Designing a nanobody against a PTS EIIB type-1 domain-containing protein

The target, a PTS EIIB type-1 domain-containing protein from Actinomycetaceae: MPQRCREILQGLGGCDNVVDLEPCALRIRVQVRDQDSIDEHLLRQPPVIAVVRSGDVVQLVTGIDAERVMGELRQLCS

The starting nanobody, numbered sequentially along its chain: QVQLVESGGGLVQAGGSLRLSCAASGRNFRIVEVGWFRQAPGKERDIVAAIEWPNGKAYYADSVKGRFTISRDNAKNTVYLQMNSLKPEDTAVYYCNAVWISLLTGDLSDSWGQGTQVTVSS

Folding the sequences together gives this model.
């Protein structure tokens, strides 16, 4: 859903906070500028079933939707 | 580290069935989700099905809905793909991918198996 991917982007802190997006099978790796801008509660809703943060990376487990969500996020920030 | 071993591939006539297995092993990990992917010659690797580990909720690519069933045995850390009504278009190397969390570090990672060949003849 386009609205849900906009919410995911908001939870990632917006396009300016997103340094890199990488699809990894069932998940998306996001390199961010500032972890303090991350809203985990907003992120941890369907289709995202898990959020893990480490260093400058946020990982979203999206399962079968990973490729679709990745494509929509890239389009929103392009 | 989580190691995945696929098995169950082979040669089968169109309309036939196969059951693939993907067994996960290792220490100090928790599986989050497992998916089956397939790659036909000259094609990109495509997702086929995925299962959320804690609740067993399954998802399927449109091309396999109604013919394939993904399931898991939590006690054995094993995922299955039951493939019925097989078509020549299903011919591919099938790989499993598991997303897991290290109980030592809390980091999230994934593992791939080495693949199992499925060949469906007409």
């Amino acid at each position: 859903m386009p609205q849900r991917c906009r919410e995911i982007l908001q939870g990632l802190g917006g396009c300016d906070n997103v340094v890199d997006l990488e699809p990894c099978a069932l998940r998306i790796r996001v390199q961010v500028r500032d972890q303090d801008s991350i809203d985990e509660h907003l992120l941890r809703q369907p289709p995202v079933i898990a959020v893990v943060r480490s260093g400058d990376v946020v990982q979203l487990v999206t399962g079968i939707d990973a490729e679709r969500v990745m494509g929509e996020l890239r389009q929103l920030c392009s | 580290q989580v190691q995945l071993v696929e098995s169950g591939g082979g040669l089968v006539q169109a309309g036939g069935s196969l059951r693939l297995s993907c067994a996960a092993s290792g220490r100090n990990f928790r599986i989050v989700e497992v998916g089956w992917f397939r790659q036909a010659p000259g094609k990109e690797r495509d997702i086929v099905a995925a299962i959320e580990w804690p609740n067993g909720k399954a998802y399927y690519a449109d091309s396999v809905k109604g013919r394939f069933t993904i399931s898991r045995d939590n006690a054995k850390n094993t995922v299955y793909l039951q493939m019925n009504s097989l078509k020549p278009e299903d011919t591919a190397v099938y790989y499993c991918n598991a997303v897991w969390i290290s109980l030592l570090t809390g980091d999230l990672s994934d593992s791939w198996g080495q693949g199992t060949q499925v060949t469906v003849s007409s």

All structures and binding changes here are computed by a model, and none has been measured.

Problem 1. If the binder takes two swaps, glutamate 52 to valine in CDR2 and glycine 106 to proline in CDR3, is the predicted complex more or less stable?

Solution. Less stable, so the starting design remains the running best. Binder Val52 rests against target Ile49, as the glutamate did, while Pro106 loses the glycine's faint contact with target Val52. Nearby, binder Asp107 gains a hydrogen bond to target Gln59, but Leu108 comes away from target Val61. Rigid proline may be reshaping CDR3, though neither swap is tested alone.

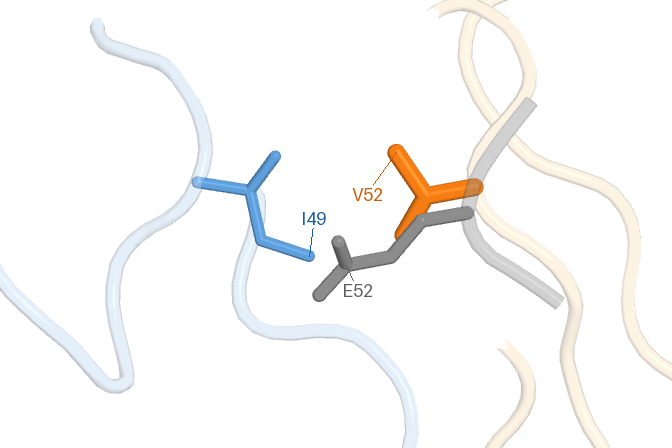
Binder glutamate 52 to valine beside target Ile49, with the old side chain gray, the new one orange and the target blue. In every panel, a dashed line is a polar contact in that particular model; the text counts only contacts that most of the models share.

Problem 2. Suppose the binder carries valine 34 to isoleucine in CDR1 and aspartate 110 to glutamate in CDR3. Is it predicted to become a poorer binder?

Solution. Yes, a much poorer one, and the model cannot place it reliably. In the running best, Val34 grazes target Leu26, and Asp110 forms a salt bridge with target Arg27. Both swaps add just one carbon, so the fit may be tight, but there are no dependable new contacts to check.

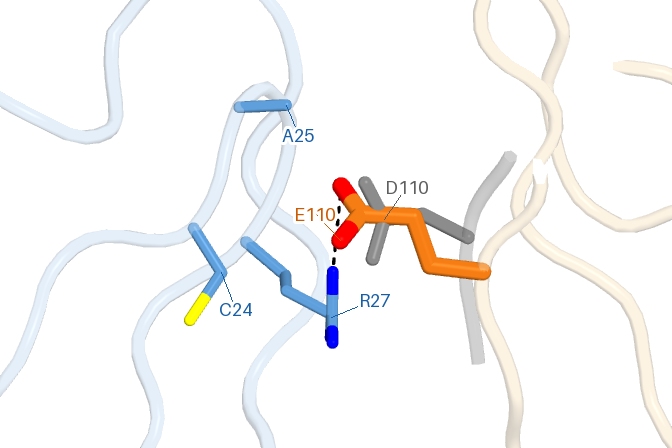
Binder aspartate 110 to glutamate, with target Cys24, Ala25 and Arg27.

Problem 3. Are the binder swaps valine 34 to methionine and, in CDR3, aspartate 107 to threonine expected to enhance or reduce affinity?

Solution. They are expected to reduce it sharply, and the binding position is again uncertain. Threonine removes the carboxylate of Asp107, which hydrogen bonds to target Ser54. This is also another loss involving a larger residue at binder position 34, which may have little room to spare.

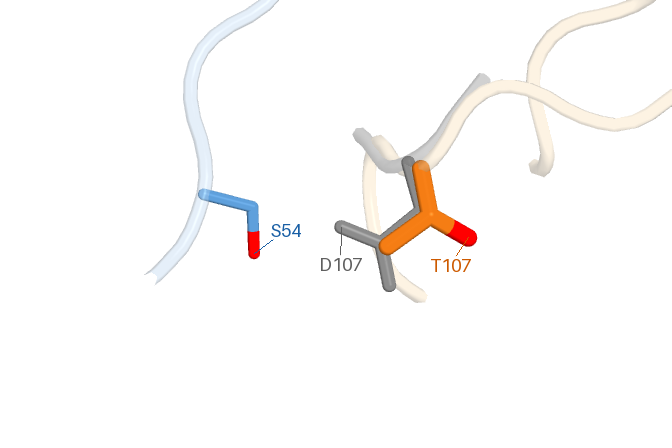
Binder aspartate 107 to threonine, with target Ser54.

Problem 4. Do glutamate 33 to isoleucine in the binder's CDR1 and serine 109 to valine in its CDR3 do anything to predicted binding?

Solution. Yes, they strengthen it, and this becomes the running best. Glu33 lay against target Leu26 and Ile49, whereas Ile33 keeps only Leu26. Val109, like the serine, merely brushes target Arg27. Binder Val99 gains contact with Arg27, and Asn97 eases off target Ala25. Removing a charge from a hydrophobic patch is a plausible reason for the gain, though the swaps share the credit.

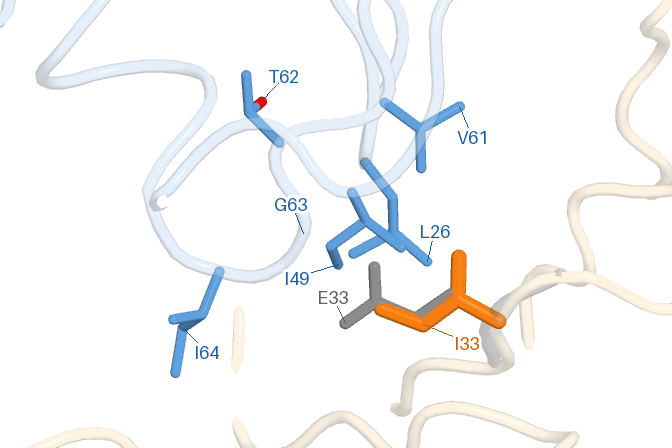
Binder glutamate 33 to isoleucine, with target residues including Leu26, Ile49 and Val61.

Problem 5. Do glycine 35 to proline in the binder's CDR1 and tyrosine 59 to tryptophan in its CDR2 leave predicted binding unchanged?

Solution. No, it falls steeply. Pro35 presses on target Leu26, which glycine hardly reached, and Trp59 lies against target Ile64 as tyrosine did. Binder Val32 gains contact with target Ala50 and Val61, and binder Ile101 with target Val52. However, binder Phe37 loses target Ala25 and Leu26, and Val99 loses Leu26 too. Proline may be filling space that this target loop needs.

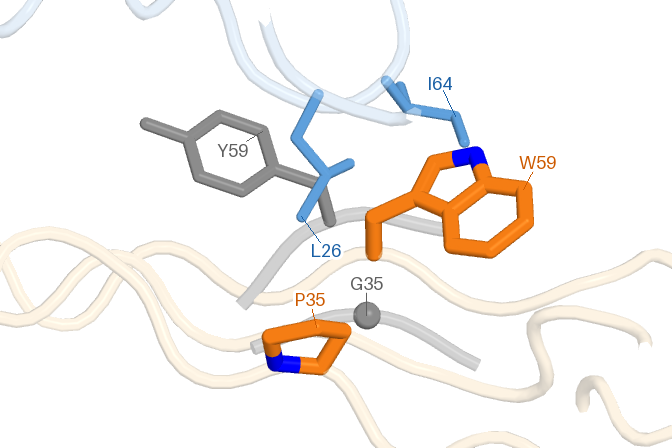
Binder tyrosine 59 to tryptophan and glycine 35 to proline, with target Leu26 and Ile64.

Problem 6. Is predicted binding worse or better when the binder has isoleucine 33 to tyrosine and, in CDR3, asparagine 97 to tyrosine?

Solution. Far worse. Tyr33 extends beyond target Leu26 to Ile49, Val61 and Gly63. Tyr97 settles on target Ala25 and Leu26, which asparagine only skimmed, and hydrogen bonds to Arg27 and the backbone of Cys24. These richer contacts do not explain the loss, although the added rings could be crowding the site.

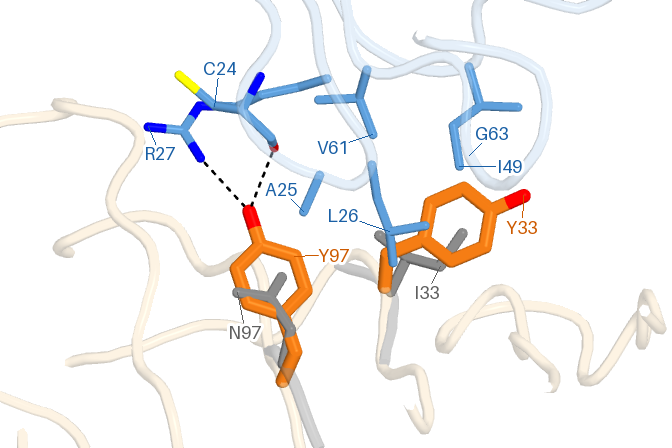
Binder isoleucine 33 to tyrosine and asparagine 97 to tyrosine, with target residues including Cys24, Leu26, Arg27 and Val61.

Problem 7. If valine 34 to phenylalanine and glycine 35 to leucine go into the binder's CDR1, is the modelled complex more or less stable?

Solution. Much less stable, with no trustworthy placement of the binder. Both original residues sit at the fringe of target Leu26. In nanobodies, position 34 usually points into the core, so extra bulk could disturb the fold, while a side chain at 35 could obstruct Leu26. That reading fits the earlier trials at both positions.

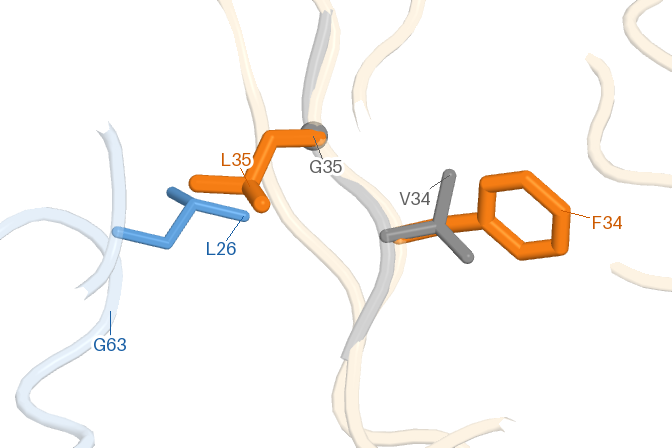
Binder glycine 35 to leucine and valine 34 to phenylalanine, laid onto the earlier design's pose, with target Leu26 and Gly63.

Problem 8. Suppose the binder has proline 54 to alanine in CDR2 and leucine 103 to threonine in CDR3. Does the model make it a poorer binder?

Solution. No, a better one, and both swaps join the running best. Neither position touches the target consistently, before or after, so contacts cannot account for the gain. Alanine may relax its loop, or threonine may suit an exposed spot better than leucine.

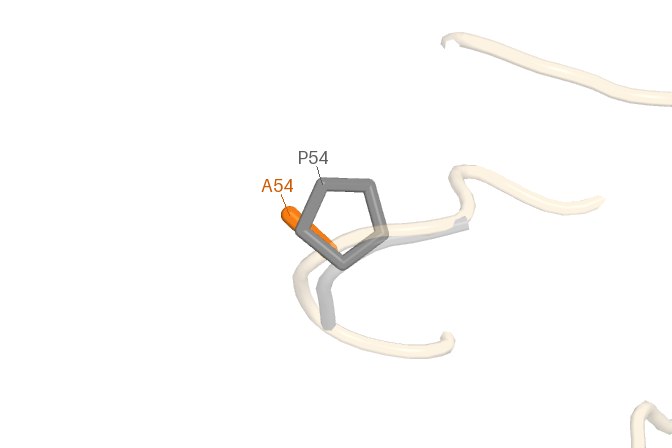
Binder proline 54 to alanine, with no target residue near enough to draw.

Problem 9. Are the binder swaps tyrosine 59 to arginine and valine 109 to glutamine expected to enhance or reduce affinity?

Solution. They are expected to enhance it, giving a new running best. Arg59 keeps the tyrosine's contact with target Ile64 and adds a salt bridge to Asp65, in a target helix. Arginine suits this spot because its long stem can lie on a hydrophobic residue while its tip reaches an acid. Gln109 stays at the edge of target Arg27, so the bridge is the likelier, though unproven, cause.

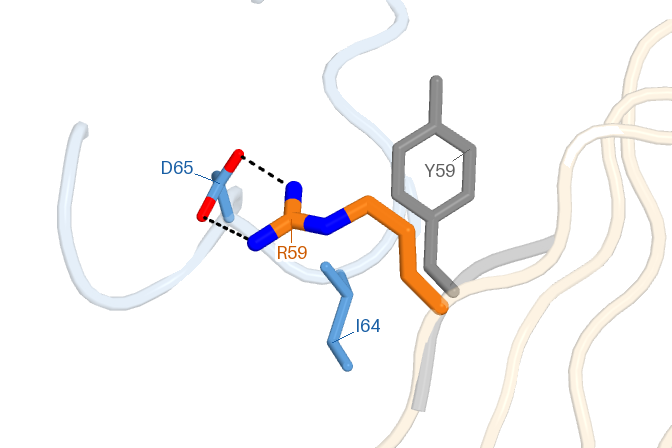
Binder tyrosine 59 to arginine, with target Ile64 and Asp65.

Problem 10. Do valine 99 to isoleucine and leucine 108 to phenylalanine, both in the binder's CDR3, do anything to predicted binding?

Solution. Yes, they weaken it greatly. Ile99 keeps target Leu26 and Arg27 and adds Val61. Leu108 nestled among Arg27, Val52, Gln59 and Val61 on the target's strands, with a backbone hydrogen bond to Gln59, but Phe108 retains only Val52. The flat ring seems a poor match for this hollow.

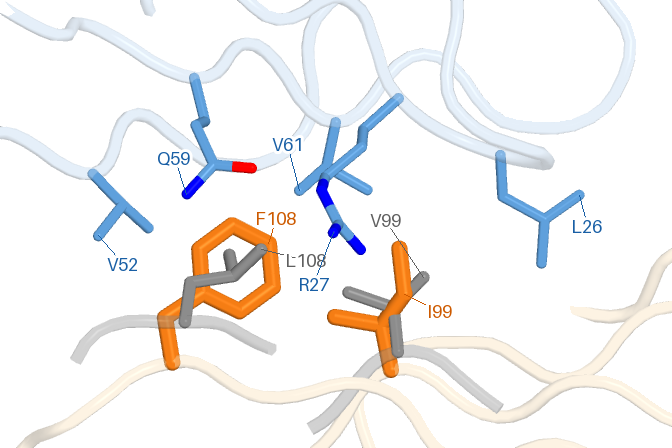
Binder leucine 108 to phenylalanine and valine 99 to isoleucine, with target Leu26, Arg27, Val52, Gln59 and Val61.

Problem 11. Do valine 32 to phenylalanine in the binder's CDR1 and aspartate 110 to tryptophan leave computed binding unchanged?

Solution. No, it drops a long way. Val32 was in light contact with target Ile49 and Val61, whereas Phe32 leans on target Ala50. Trp110 still lies against target Arg27 but has no charge for a salt bridge. Binder Leu108 also loses Arg27 and its hydrogen bond to target Gln59, suggesting that Asp110 helps hold this stretch in place.

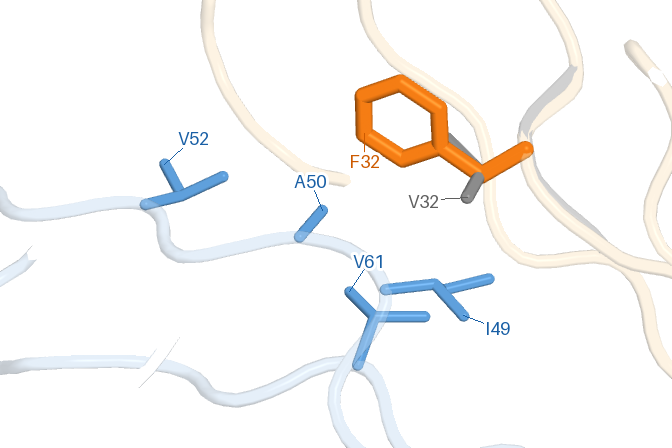
Binder valine 32 to phenylalanine, with target Ile49, Ala50, Val52 and Val61.

Problem 12. Is predicted binding worse or better with the binder swaps isoleucine 33 to tyrosine and leucine 108 to arginine?

Solution. Much worse, and the binder docks differently. Tyr33 trades target Leu26 for Ile49 and Val61. Arg108 leaves the leucine's hollow and only grazes target Arg44 and Ile49. A positive charge is probably unwelcome among valines and next to target Arg27.

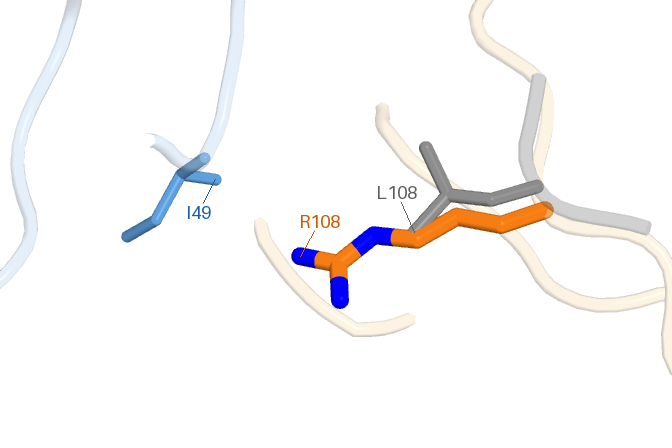
Binder leucine 108 to arginine near target Ile49, with the old binder laid onto the new pose.

Problem 13. If isoleucine 33 to tyrosine enters the binder with leucine 108 to phenylalanine, is the predicted complex more or less stable?

Solution. Far less stable. Tyr33 spreads over target Leu26, Ile49, Val61 and Gly63, and binder Asn97 regains target Ala25. Phe108 meets target Ala50, Val52 and Val61 but gives up Arg27, Gln59 and the hydrogen bond. As in trial 10, the ring appears unable to sit where leucine does.

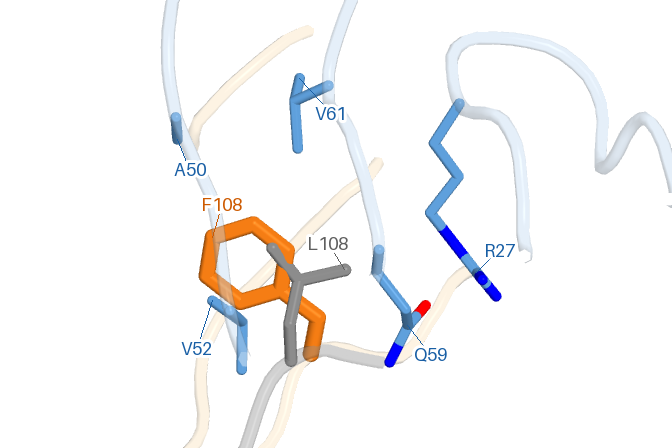
Binder leucine 108 to phenylalanine, with target Arg27, Ala50, Val52, Gln59 and Val61.

Problem 14. Suppose the binder carries alanine 50 to leucine in CDR2 and leucine 108 to isoleucine. Is it predicted to bind more poorly?

Solution. Yes, far more poorly. Binder Ala50 scarcely reached target Leu26, while Leu50 pushes against Leu26, Gly63 and Ile64. Ile108 keeps target Arg27, Val52 and Gln59 but loses Val61 and the hydrogen bond, and binder Asp110 sits less snugly on Arg27. Even moving a branch in the side chain at 108 seems to disturb the fit.

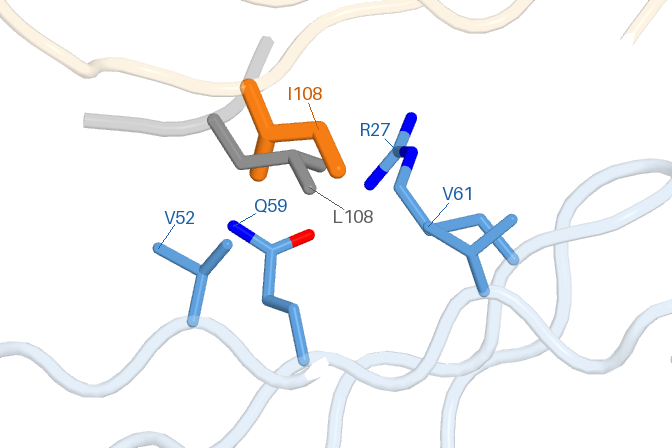
Binder leucine 108 to isoleucine, with target Arg27, Val52, Gln59 and Val61.

Problem 15. Are the binder swaps glycine 106 to serine and aspartate 110 to tyrosine expected to enhance or reduce affinity?

Solution. They are expected to reduce it heavily. Ser106 brushes target Val52 just as glycine did. Tyr110 rests on target Arg27 without the salt bridge, and binder Leu108 loses Arg27, Val61 and its hydrogen bond to Gln59. As with tryptophan, a ring at 110 apparently cannot stand in for the acid.

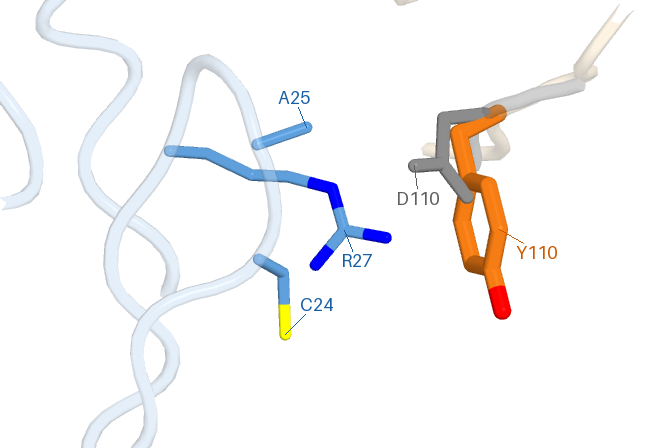
Binder aspartate 110 to tyrosine, with target Cys24, Ala25 and Arg27.

Problem 16. Do asparagine 97 to glutamine and aspartate 110 to glutamate in the binder do anything to modelled binding?

Solution. Yes, they weaken it. Gln97 adds target Arg27 to its slight contacts with Ala25 and Leu26. Glu110 preserves the salt bridge but no longer lies close along Arg27, and binder Leu108 loses its hydrogen bond to target Gln59. Length therefore seems to matter as well as charge. The milder loss than in trial 2 hints that Ile34 contributed there, though the designs differ elsewhere too.

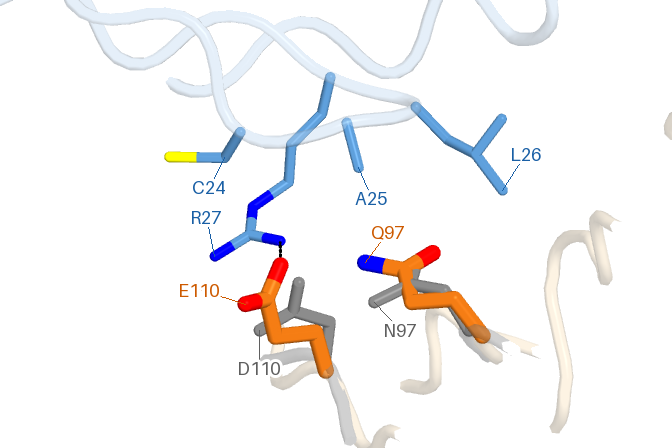
Binder aspartate 110 to glutamate and asparagine 97 to glutamine, with target Cys24, Ala25, Leu26 and Arg27.

Problem 17. Do the binder swaps isoleucine 33 to leucine and leucine 108 to isoleucine leave predicted binding unchanged?

Solution. No, it goes down. Leu33 keeps target Leu26 and adds Ile49. Ile108 again loses target Val61 and the hydrogen bond to Gln59, and binder Asp110 again loosens against target Arg27. The repeated pattern points to Ile108, while the steeper fall in trial 14 suggests that binder Leu50 carried a cost of its own.

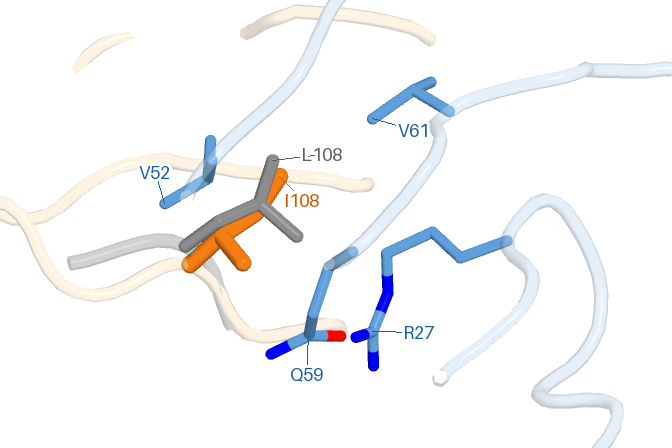
Binder leucine 108 to isoleucine among target Arg27, Val52, Gln59 and Val61.

The overall best is the design from trial 9, carrying Ile33, Ala54, Arg59, Thr103 and Gln109. It is predicted to bind far better than the starting nanobody, and the model is confident of its interface.

Its sequence: QVQLVESGGGLVQAGGSLRLSCAASGRNFRIVIVGWFRQAPGKERDIVAAIEWANGKARYADSVKGRFTISRDNAKNTVYLQMNSLKPEDTAVYYCNAVWISTLTGDLQDSWGQGTQVTVSS

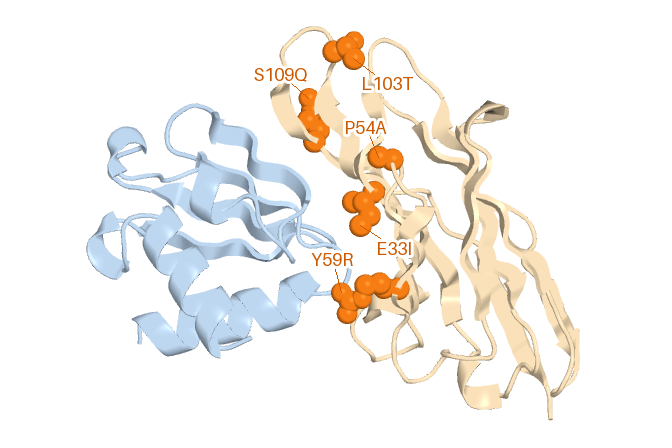
The whole final complex, with the target pale blue, the binder pale orange and the side chains that differ from the start as orange spheres.

The predictions favor a binder that covers the target's Ala25 and Leu26 with hydrophobic side chains, here Ile33, Val99 and the framework's Phe37 and Trp112. They favor leucine at binder position 108, seated among target Arg27, Val52, Gln59 and Val61 with its backbone hydrogen bond intact, and a short acid at 110 to pair with Arg27. At binder position 59 they favor arginine, which shares target Ile64 with framework Ile47 and reaches Asp65. Binder Glu52 remains against target Ile49.

Since the swaps come in pairs, the cautions are inferences. The predictions argue against replacing binder Leu108 or Asp110, enlarging binder Val34, Gly35 or Ala50, and putting aromatic rings at binder positions 32, 33 or 97. On this target they favor close fit and matched charges over added bulk.